# A nanobody against a Myxococcus carrier domain

A phenylalanine juts from a helix on our target, a carrier domain-containing protein from Myxococcus. Leucines line the same face, with charged residues around the edges. Our binder is a 119-residue nanobody. All structures and outcomes here are computed predictions, and none has been measured in an assay.

Target sequence: MTGDPTFEEKVIAMIAQAVPRRFRKAAITPELSLRKDLGIDSLGVASLLFRLEETFGVALDELASDVDLGRLHTVRDAIDMSRRLVEQARAAGPRAESA

Starting nanobody: QVQLVESGGGLVQAGGSLRLSCTASGRTDDIYIAAWFRQAPGKEREFLATVLLETGKTYYMDSVKGRFTISRDKGKNTVYLQMDSLKPEDTAVYYCTAEDPDDDGRYYWGQGTQVTVSS

In silico complex, binder last:
């Protein structure tokens, strides 16, 4: 089924945009290491927070400050973090206007 | 290519403050993100804070949130780290980094500047 990509598929597409050309894979799977397999180090993971806002149309504001980047090792970790942040941002309502 | 030079490190008493600077020279691609890391003896390099250069939006790790402030001066190609309420455990070499968006996400790193916080 191809109508709407799943949340996971959207995050993987987002991560693919951050992968350096020399690390590109035919497929990105959840078990791949962000650093070792995809060339995405701590700064690259921090940049994913800004990409997450653009991809899902949310404002993370203080939510991004609470992310423990040291725990993000795999694509699965990035998907889980993304899901938590997006759900929290949407549950908070229109806070972006007050920032 | 881009060269990053950190400055402002030194010896300071606990509770004191320092302001680190990171100045970029050479070229000038559209640097997207700058950040500060540190590495204490015997420990892995630790990410501290990042700033999106176009907008000034920032993100901080919990270990430094409320005590450190990252900022940038677009006109001077310079990023700052204001460090307040320093503790002995902040003793480390501090590194500035920047992302080159056009060459496969290659990251530039400075040589580091030593910060030593004494009791």

Numbering runs sequentially along each chain, without an antibody scheme. Edited residues belong to the nanobody, and the residues they touch belong to the target. Each variant is compared with the baseline, the best design so far.

## CDR2 and the Phe50 helix

Problem: What does Tyr59→Ile + Asp104→Leu do? Tyr59 in CDR2 rests on Leu49 and Ala64, while Asp104 in CDR3 grazes Pro20, Arg21 and Arg22.

Solution: The variant ranks higher and becomes the baseline. The pose shifts, Ile59 adds contacts with Ala46 and Phe50, and Leu104 brushes Gln17 through Pro20 and Arg51. A branched hydrocarbon plausibly suits the greasy helix face, though the edits share the credit.

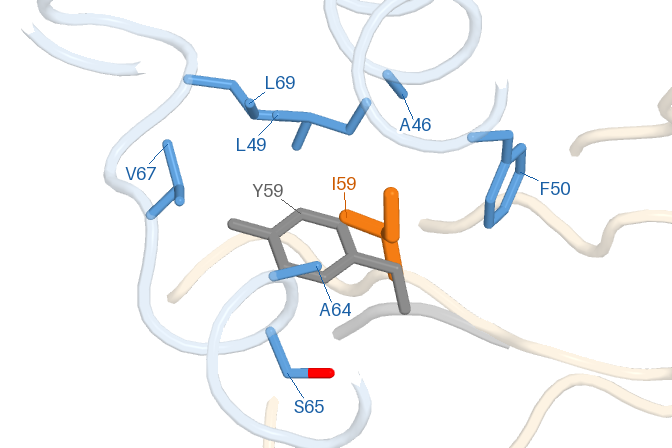
Tyr59→Ile near target Ala46, Leu49 and Phe50, with the old side chain gray, the new one orange and target residues blue. Only one of the repeated predictions is pictured each time, with dashes for its possible hydrogen bonds; the text counts only contacts that most of the models share.

Problem: How about Ile59→Asp + Glu99→Asp? Ile59 covers that hydrophobic patch, and Glu99 in CDR3 forms a salt bridge with Arg51.

Solution: It ranks far lower, with no reliable binding mode predicted. Burying a carboxylate against Leu49 and Phe50 is a likely cost.

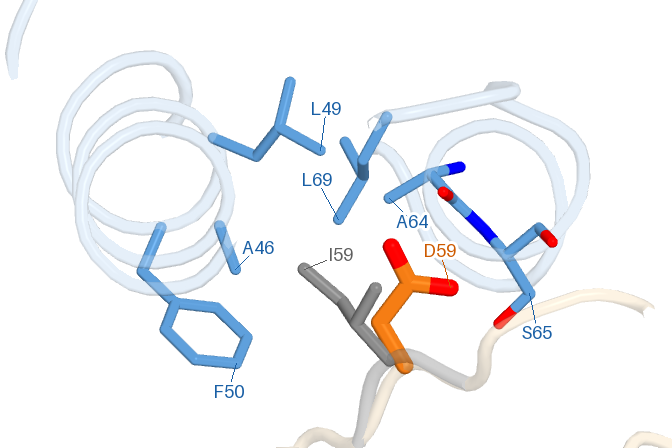
Ile59→Asp laid onto the baseline's pose, near target Ala46, Leu49 and Phe50.

Problem: What comes of Leu52→Val + Lys57→His? In CDR2, Leu52 leans on Phe50 and Lys57 pairs with Glu53.

Solution: The pair is expected to reduce affinity. Val52 still touches Phe50, while His57 trades the salt bridge for Phe50 contact and a hydrogen bond to Asp61. Binder Ile33 and Thr50 lose Leu43, which may contribute.

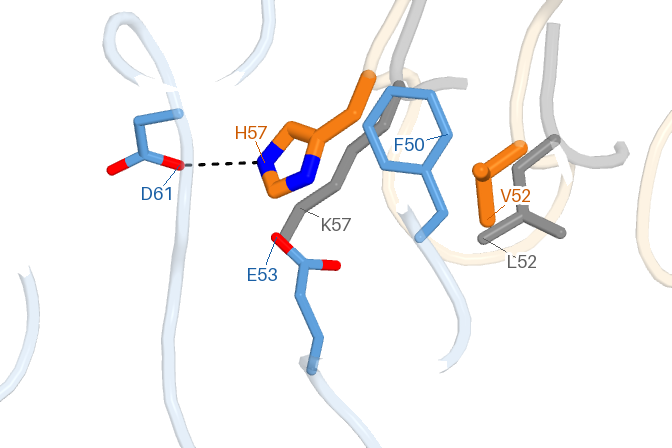
Leu52→Val + Lys57→His beside target Phe50, Glu53 and Asp61.

## The loops around Leu43 and Phe50

Problem: Where does Tyr32→Leu + Ala35→Val rank? In CDR1, Tyr32 lies against Phe50 and Arg51, and Ala35 meets Leu43.

Solution: Far lower, and the complex is too uncertain to read. Leucine may miss the aromatic ring's contacts, or valine may crowd Leu43.

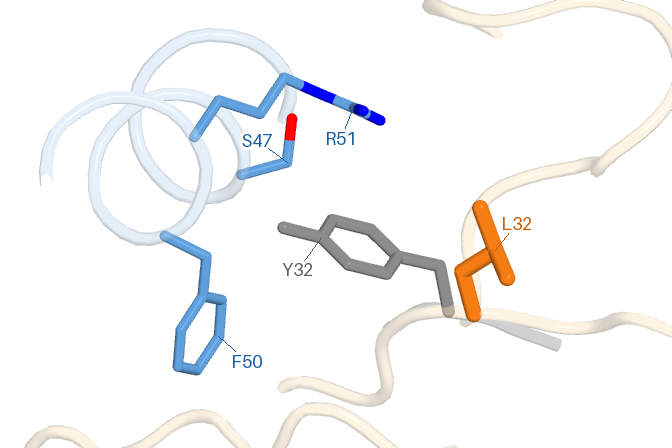
Tyr32→Leu near target Ser47, Phe50 and Arg51.

Problem: What follows from Leu52→Pro + Leu104→Glu? Leu52 touches Phe50, and Leu104 skims Gln17 through Pro20 and Arg51.

Solution: These edits are expected to hurt badly, leaving no dependable pose. Proline could distort CDR2, and glutamate may fit poorly beside Ala18 and Val19.

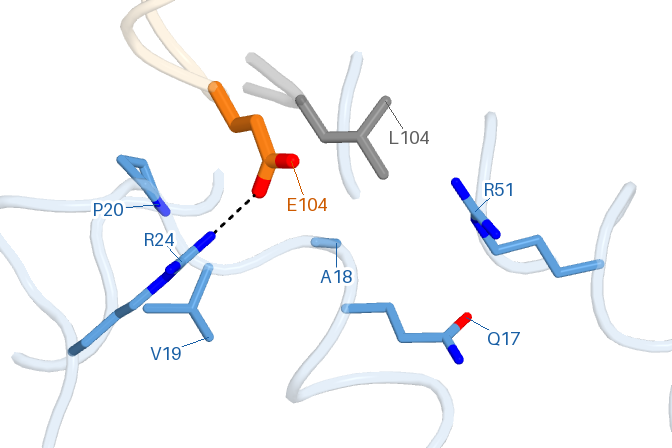
Leu104→Glu near target Gln17, Ala18, Val19 and Pro20.

Problem: How does Ala35→Leu + Thr97→Tyr + Glu99→Tyr fare? Ala35 contacts Leu43, Thr97 just reaches it, and Glu99 pairs with Arg51.

Solution: The variant ranks much lower and has no convincing placement on the target. Three larger side chains probably overfill the space around Leu43.

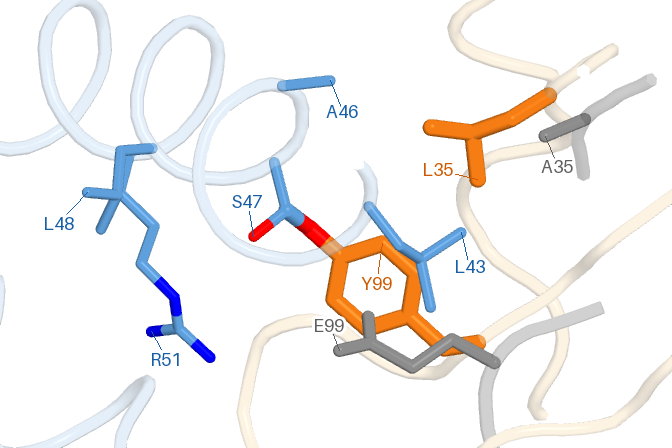
Ala35→Leu + Glu99→Tyr around target Leu43, Ser47 and Arg51.

Problem: And Ile33→Glu + Lys57→Arg? Ile33 in CDR1 spans Leu43, Ser47 and Phe50, while Lys57 bridges to Glu53.

Solution: Affinity is expected to fall. Arg57 keeps the bridge, and Glu33 hydrogen-bonds to Ser47 but loses Leu43. That bond may not repay the cost of placing a charge against Phe50.

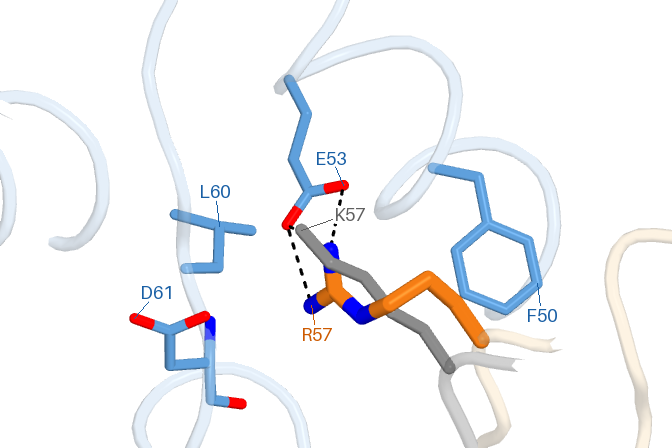
Lys57→Arg near target Phe50, Glu53 and Asp61.

## CDR3 and the charged rim

Problem: What happens with Leu104→Ile + Gly105→Ile + Tyr107→Gln? Leu104 and Gly105 lightly touch the stretch around Ala18 and Pro20, and Tyr107 rests on Leu43.

Solution: It ranks lower. Ile104 meets Arg21, Ile105 finds no lasting partner, and Gln107 only grazes Leu43. Binder Thr50 also loses Leu43, and binder Glu99 its salt bridge. Thinner coverage of Leu43 is one plausible cause.

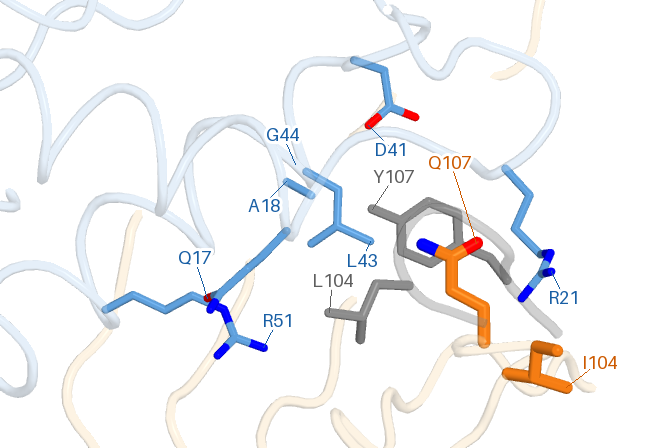
Leu104→Ile + Tyr107→Gln near target Arg21, Asp41 and Leu43.

Problem: What is the effect of Leu52→Lys + Glu99→Leu? Leu52 sits on Phe50, and Glu99 holds its salt bridge to Arg51.

Solution: The pair is expected to enhance affinity greatly and is carried into the baseline. Lys52 keeps Phe50 and adds a salt bridge to Glu54, while Leu99 settles against Leu43. New hydrogen bonds link binder Pro101, Leu104 and Tyr107 to target Arg51, Gln17 and Asp41, respectively.

Lysine seems well matched, offering hydrocarbon to the ring and a charged tip to the acid. Leucine may serve better as packing than glutamate did as a charge partner, but neither edit is tested alone.

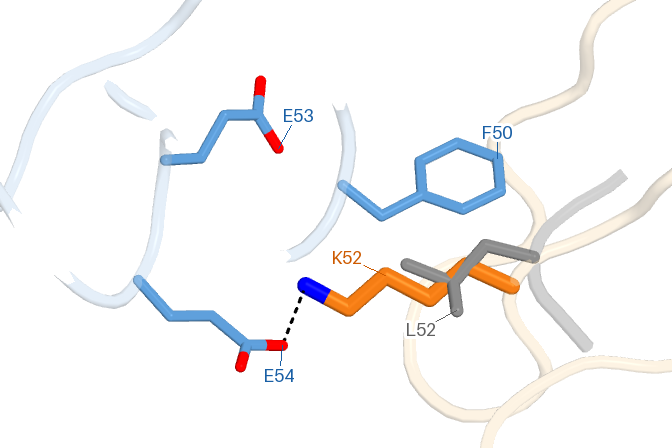
Leu52→Lys beside target Phe50, Glu53 and Glu54.

Problem: How does Ile33→Leu + Lys57→Ser + Arg106→Asp compare? Ile33 now touches Ser47 and Phe50, Lys57 pairs with Glu53 and Asp61, and Arg106 has no stable partner.

Solution: This variant ranks higher and takes over as the baseline. Leu33 keeps both contacts, and Ser57 gives up the salt bridges to touch Phe50. Asp106 nestles against Pro20 and Arg21, with a salt bridge to the arginine and a hydrogen bond to its backbone. Reversing the charge beside this basic patch is the likeliest contribution.

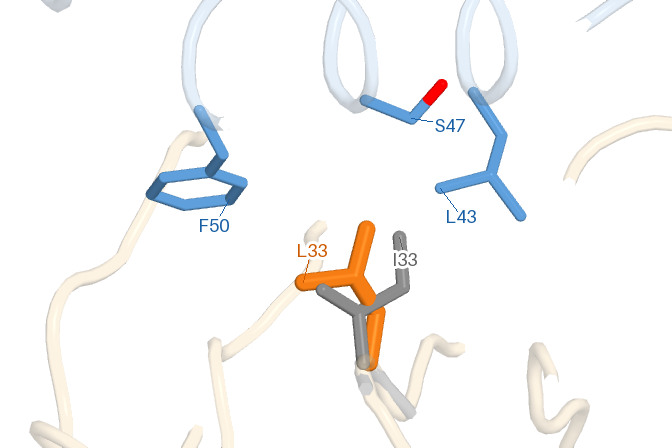
Ile33→Leu near target Leu43, Ser47 and Phe50.

## The edges of the helical face

Problem: What about Glu54→Lys + Ile59→Tyr? The binder's Glu54 makes no consistent contact, and Ile59 covers Ala46, Leu49 and Phe50.

Solution: It ranks about level, so the baseline stays. Lys54 is also unengaged. Tyr59 loses Ala46 but reaches Ala64, Ser65 and Leu69, and hydrogen-bonds to the Val67 backbone. The patch apparently accepts either side chain at 59.

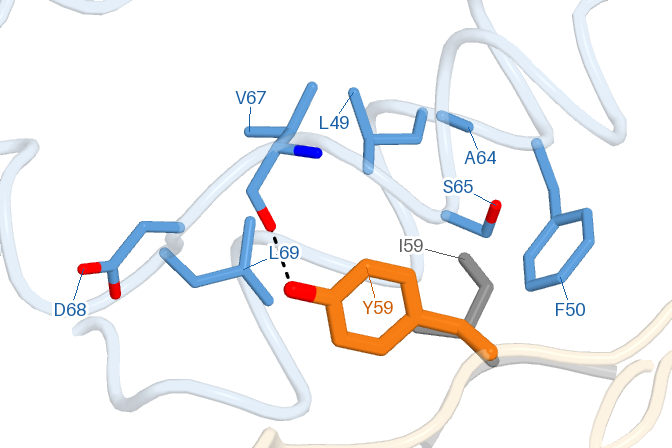
Ile59→Tyr among target Leu49, Phe50, Val67 and Leu69.

Problem: Where does Leu33→Pro + Asp106→Asn land? Leu33 lies on Ser47 and Phe50, and Asp106 engages Pro20 and Arg21.

Solution: A large drop in affinity is expected. Neither new residue holds a contact, and binder Tyr32 loses Arg51 and Glu54. Proline may reshape CDR1, while neutral asparagine cannot form the salt bridge.

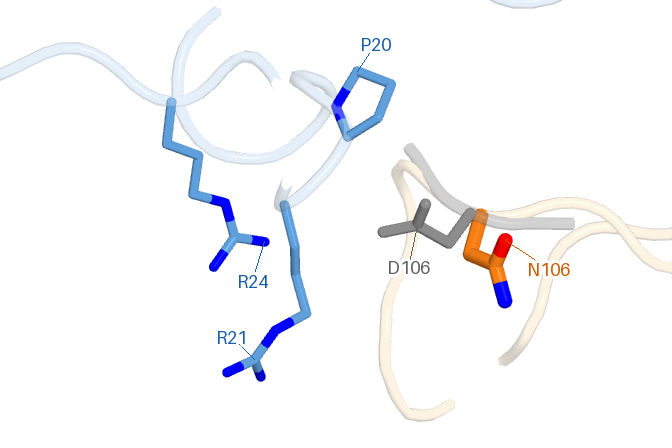
Asp106→Asn near target Pro20, Arg21 and Arg24.

## CDR3 along Gln17 to Arg24

Problem: What does Gly105→Asn + Tyr107→Asn bring? Gly105 brushes Gln17 through Pro20. Tyr107 lies on Asp41 and Leu43, hydrogen-bonding to Asp41 and the Gly44 backbone.

Solution: The variant ranks far lower. Asn105 gains packing on Ala18 and Pro20 and a hydrogen bond to the Val19 backbone, but Asn107 scarcely reaches Leu43. Binder Asp103 also loses its bridge to Arg21. The new contacts probably cannot replace the tyrosine's.

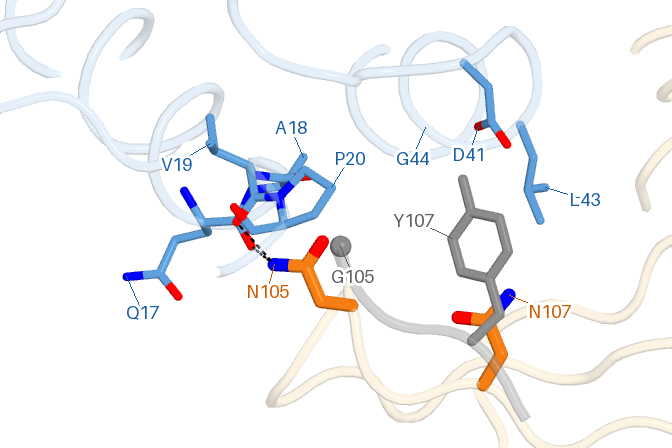
Gly105→Asn + Tyr107→Asn near target Val19, Pro20, Asp41 and Leu43.

Problem: How do Tyr32→Asp + Leu104→Val play out? Tyr32 touches Arg51 and hydrogen-bonds to Glu54. Leu104 rests on Gln17 and Ala18, with a backbone-to-backbone hydrogen bond to Gln17.

Solution: They are expected to hurt. Asp32 loses hold of the target, Val104 keeps only Ala18, and binder Lys52 and Leu99 lose Glu54 and Leu43, respectively. Both replacements may be too short.

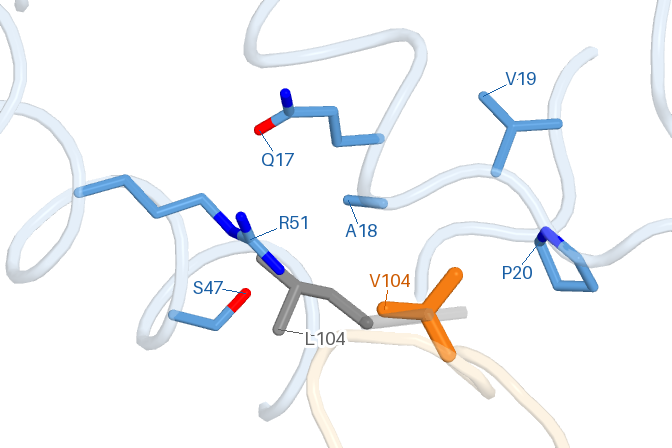
Leu104→Val near target Gln17, Ala18 and Arg51.

Problem: What results from Asp103→Pro + Asp106→Pro? Both aspartates form salt bridges with Arg21, and Asp103 also pairs with Arg24.

Solution: The design ranks much lower. Pro103 touches Gln17, Pro106 has no steady partner, and binder Leu104 loses its backbone bond. The prolines remove both charges and probably constrain the loop unfavorably.

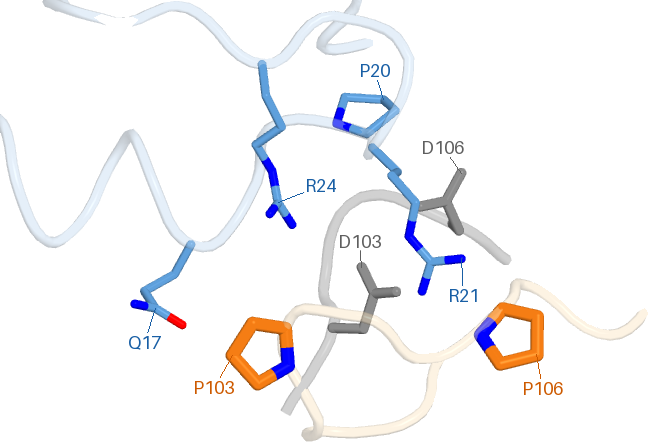
Asp103→Pro + Asp106→Pro near target Gln17, Arg21 and Arg24.

Problem: What is the outcome of Thr50→Ile + Leu104→Val? Thr50 in CDR2 contacts Leu43, and Leu104 holds Gln17 and Ala18.

Solution: This pair is expected to reduce affinity sharply. Ile50 keeps Leu43 and adds Phe50, but Val104 again loses Gln17, and binder Tyr32 loses Arg51 and Glu54. Both Val104 variants rank lower, which casts suspicion on valine without isolating it.

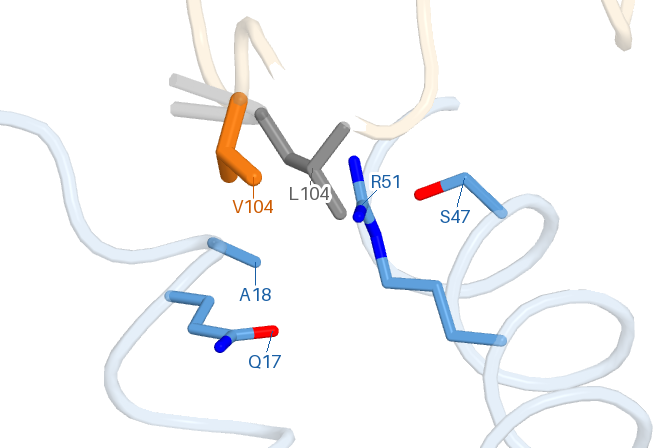
Leu104→Val beside target Gln17 and Ala18.

## The whole interface

The best design carries Ile33→Leu + Leu52→Lys + Lys57→Ser + Tyr59→Ile + Glu99→Leu + Asp104→Leu + Arg106→Asp. It ranks far higher than the start, and its interface is predicted with confidence.

Final nanobody: QVQLVESGGGLVQAGGSLRLSCTASGRTDDIYLAAWFRQAPGKEREFLATVKLETGSTIYMDSVKGRFTISRDKGKNTVYLQMDSLKPEDTAVYYCTALDPDDLGDYYWGQGTQVTVSS

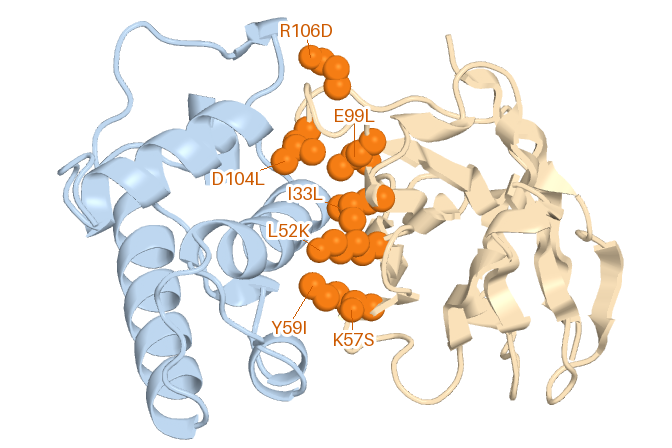
The final complex, with the target pale blue, the binder pale orange and side chains that differ from the start as orange spheres.

The predictions favor a hydrophobic center, though every preference here is inferred from combined edits. Target Leu43 is surrounded by binder Ala35, Phe37, Phe47, Thr50, Leu99 and Tyr107. Target Phe50 suits nonpolar side chains at binder positions 33 and 59, with isoleucine or tyrosine acceptable at 59.

At the rim, they favor matched polar partners: binder Tyr32 and Lys52 for target Glu54, binder Tyr107 for target Asp41, and binder Asp103 and Asp106 for the target's Arg21 and Arg24 patch. Leucine at 104 is preferred beside target Gln17 and Ala18.

They disfavor acids against Phe50, extra bulk at binder positions 35, 50 and 97, smaller side chains at 32, 104 and 107, and new prolines in the contacting loops.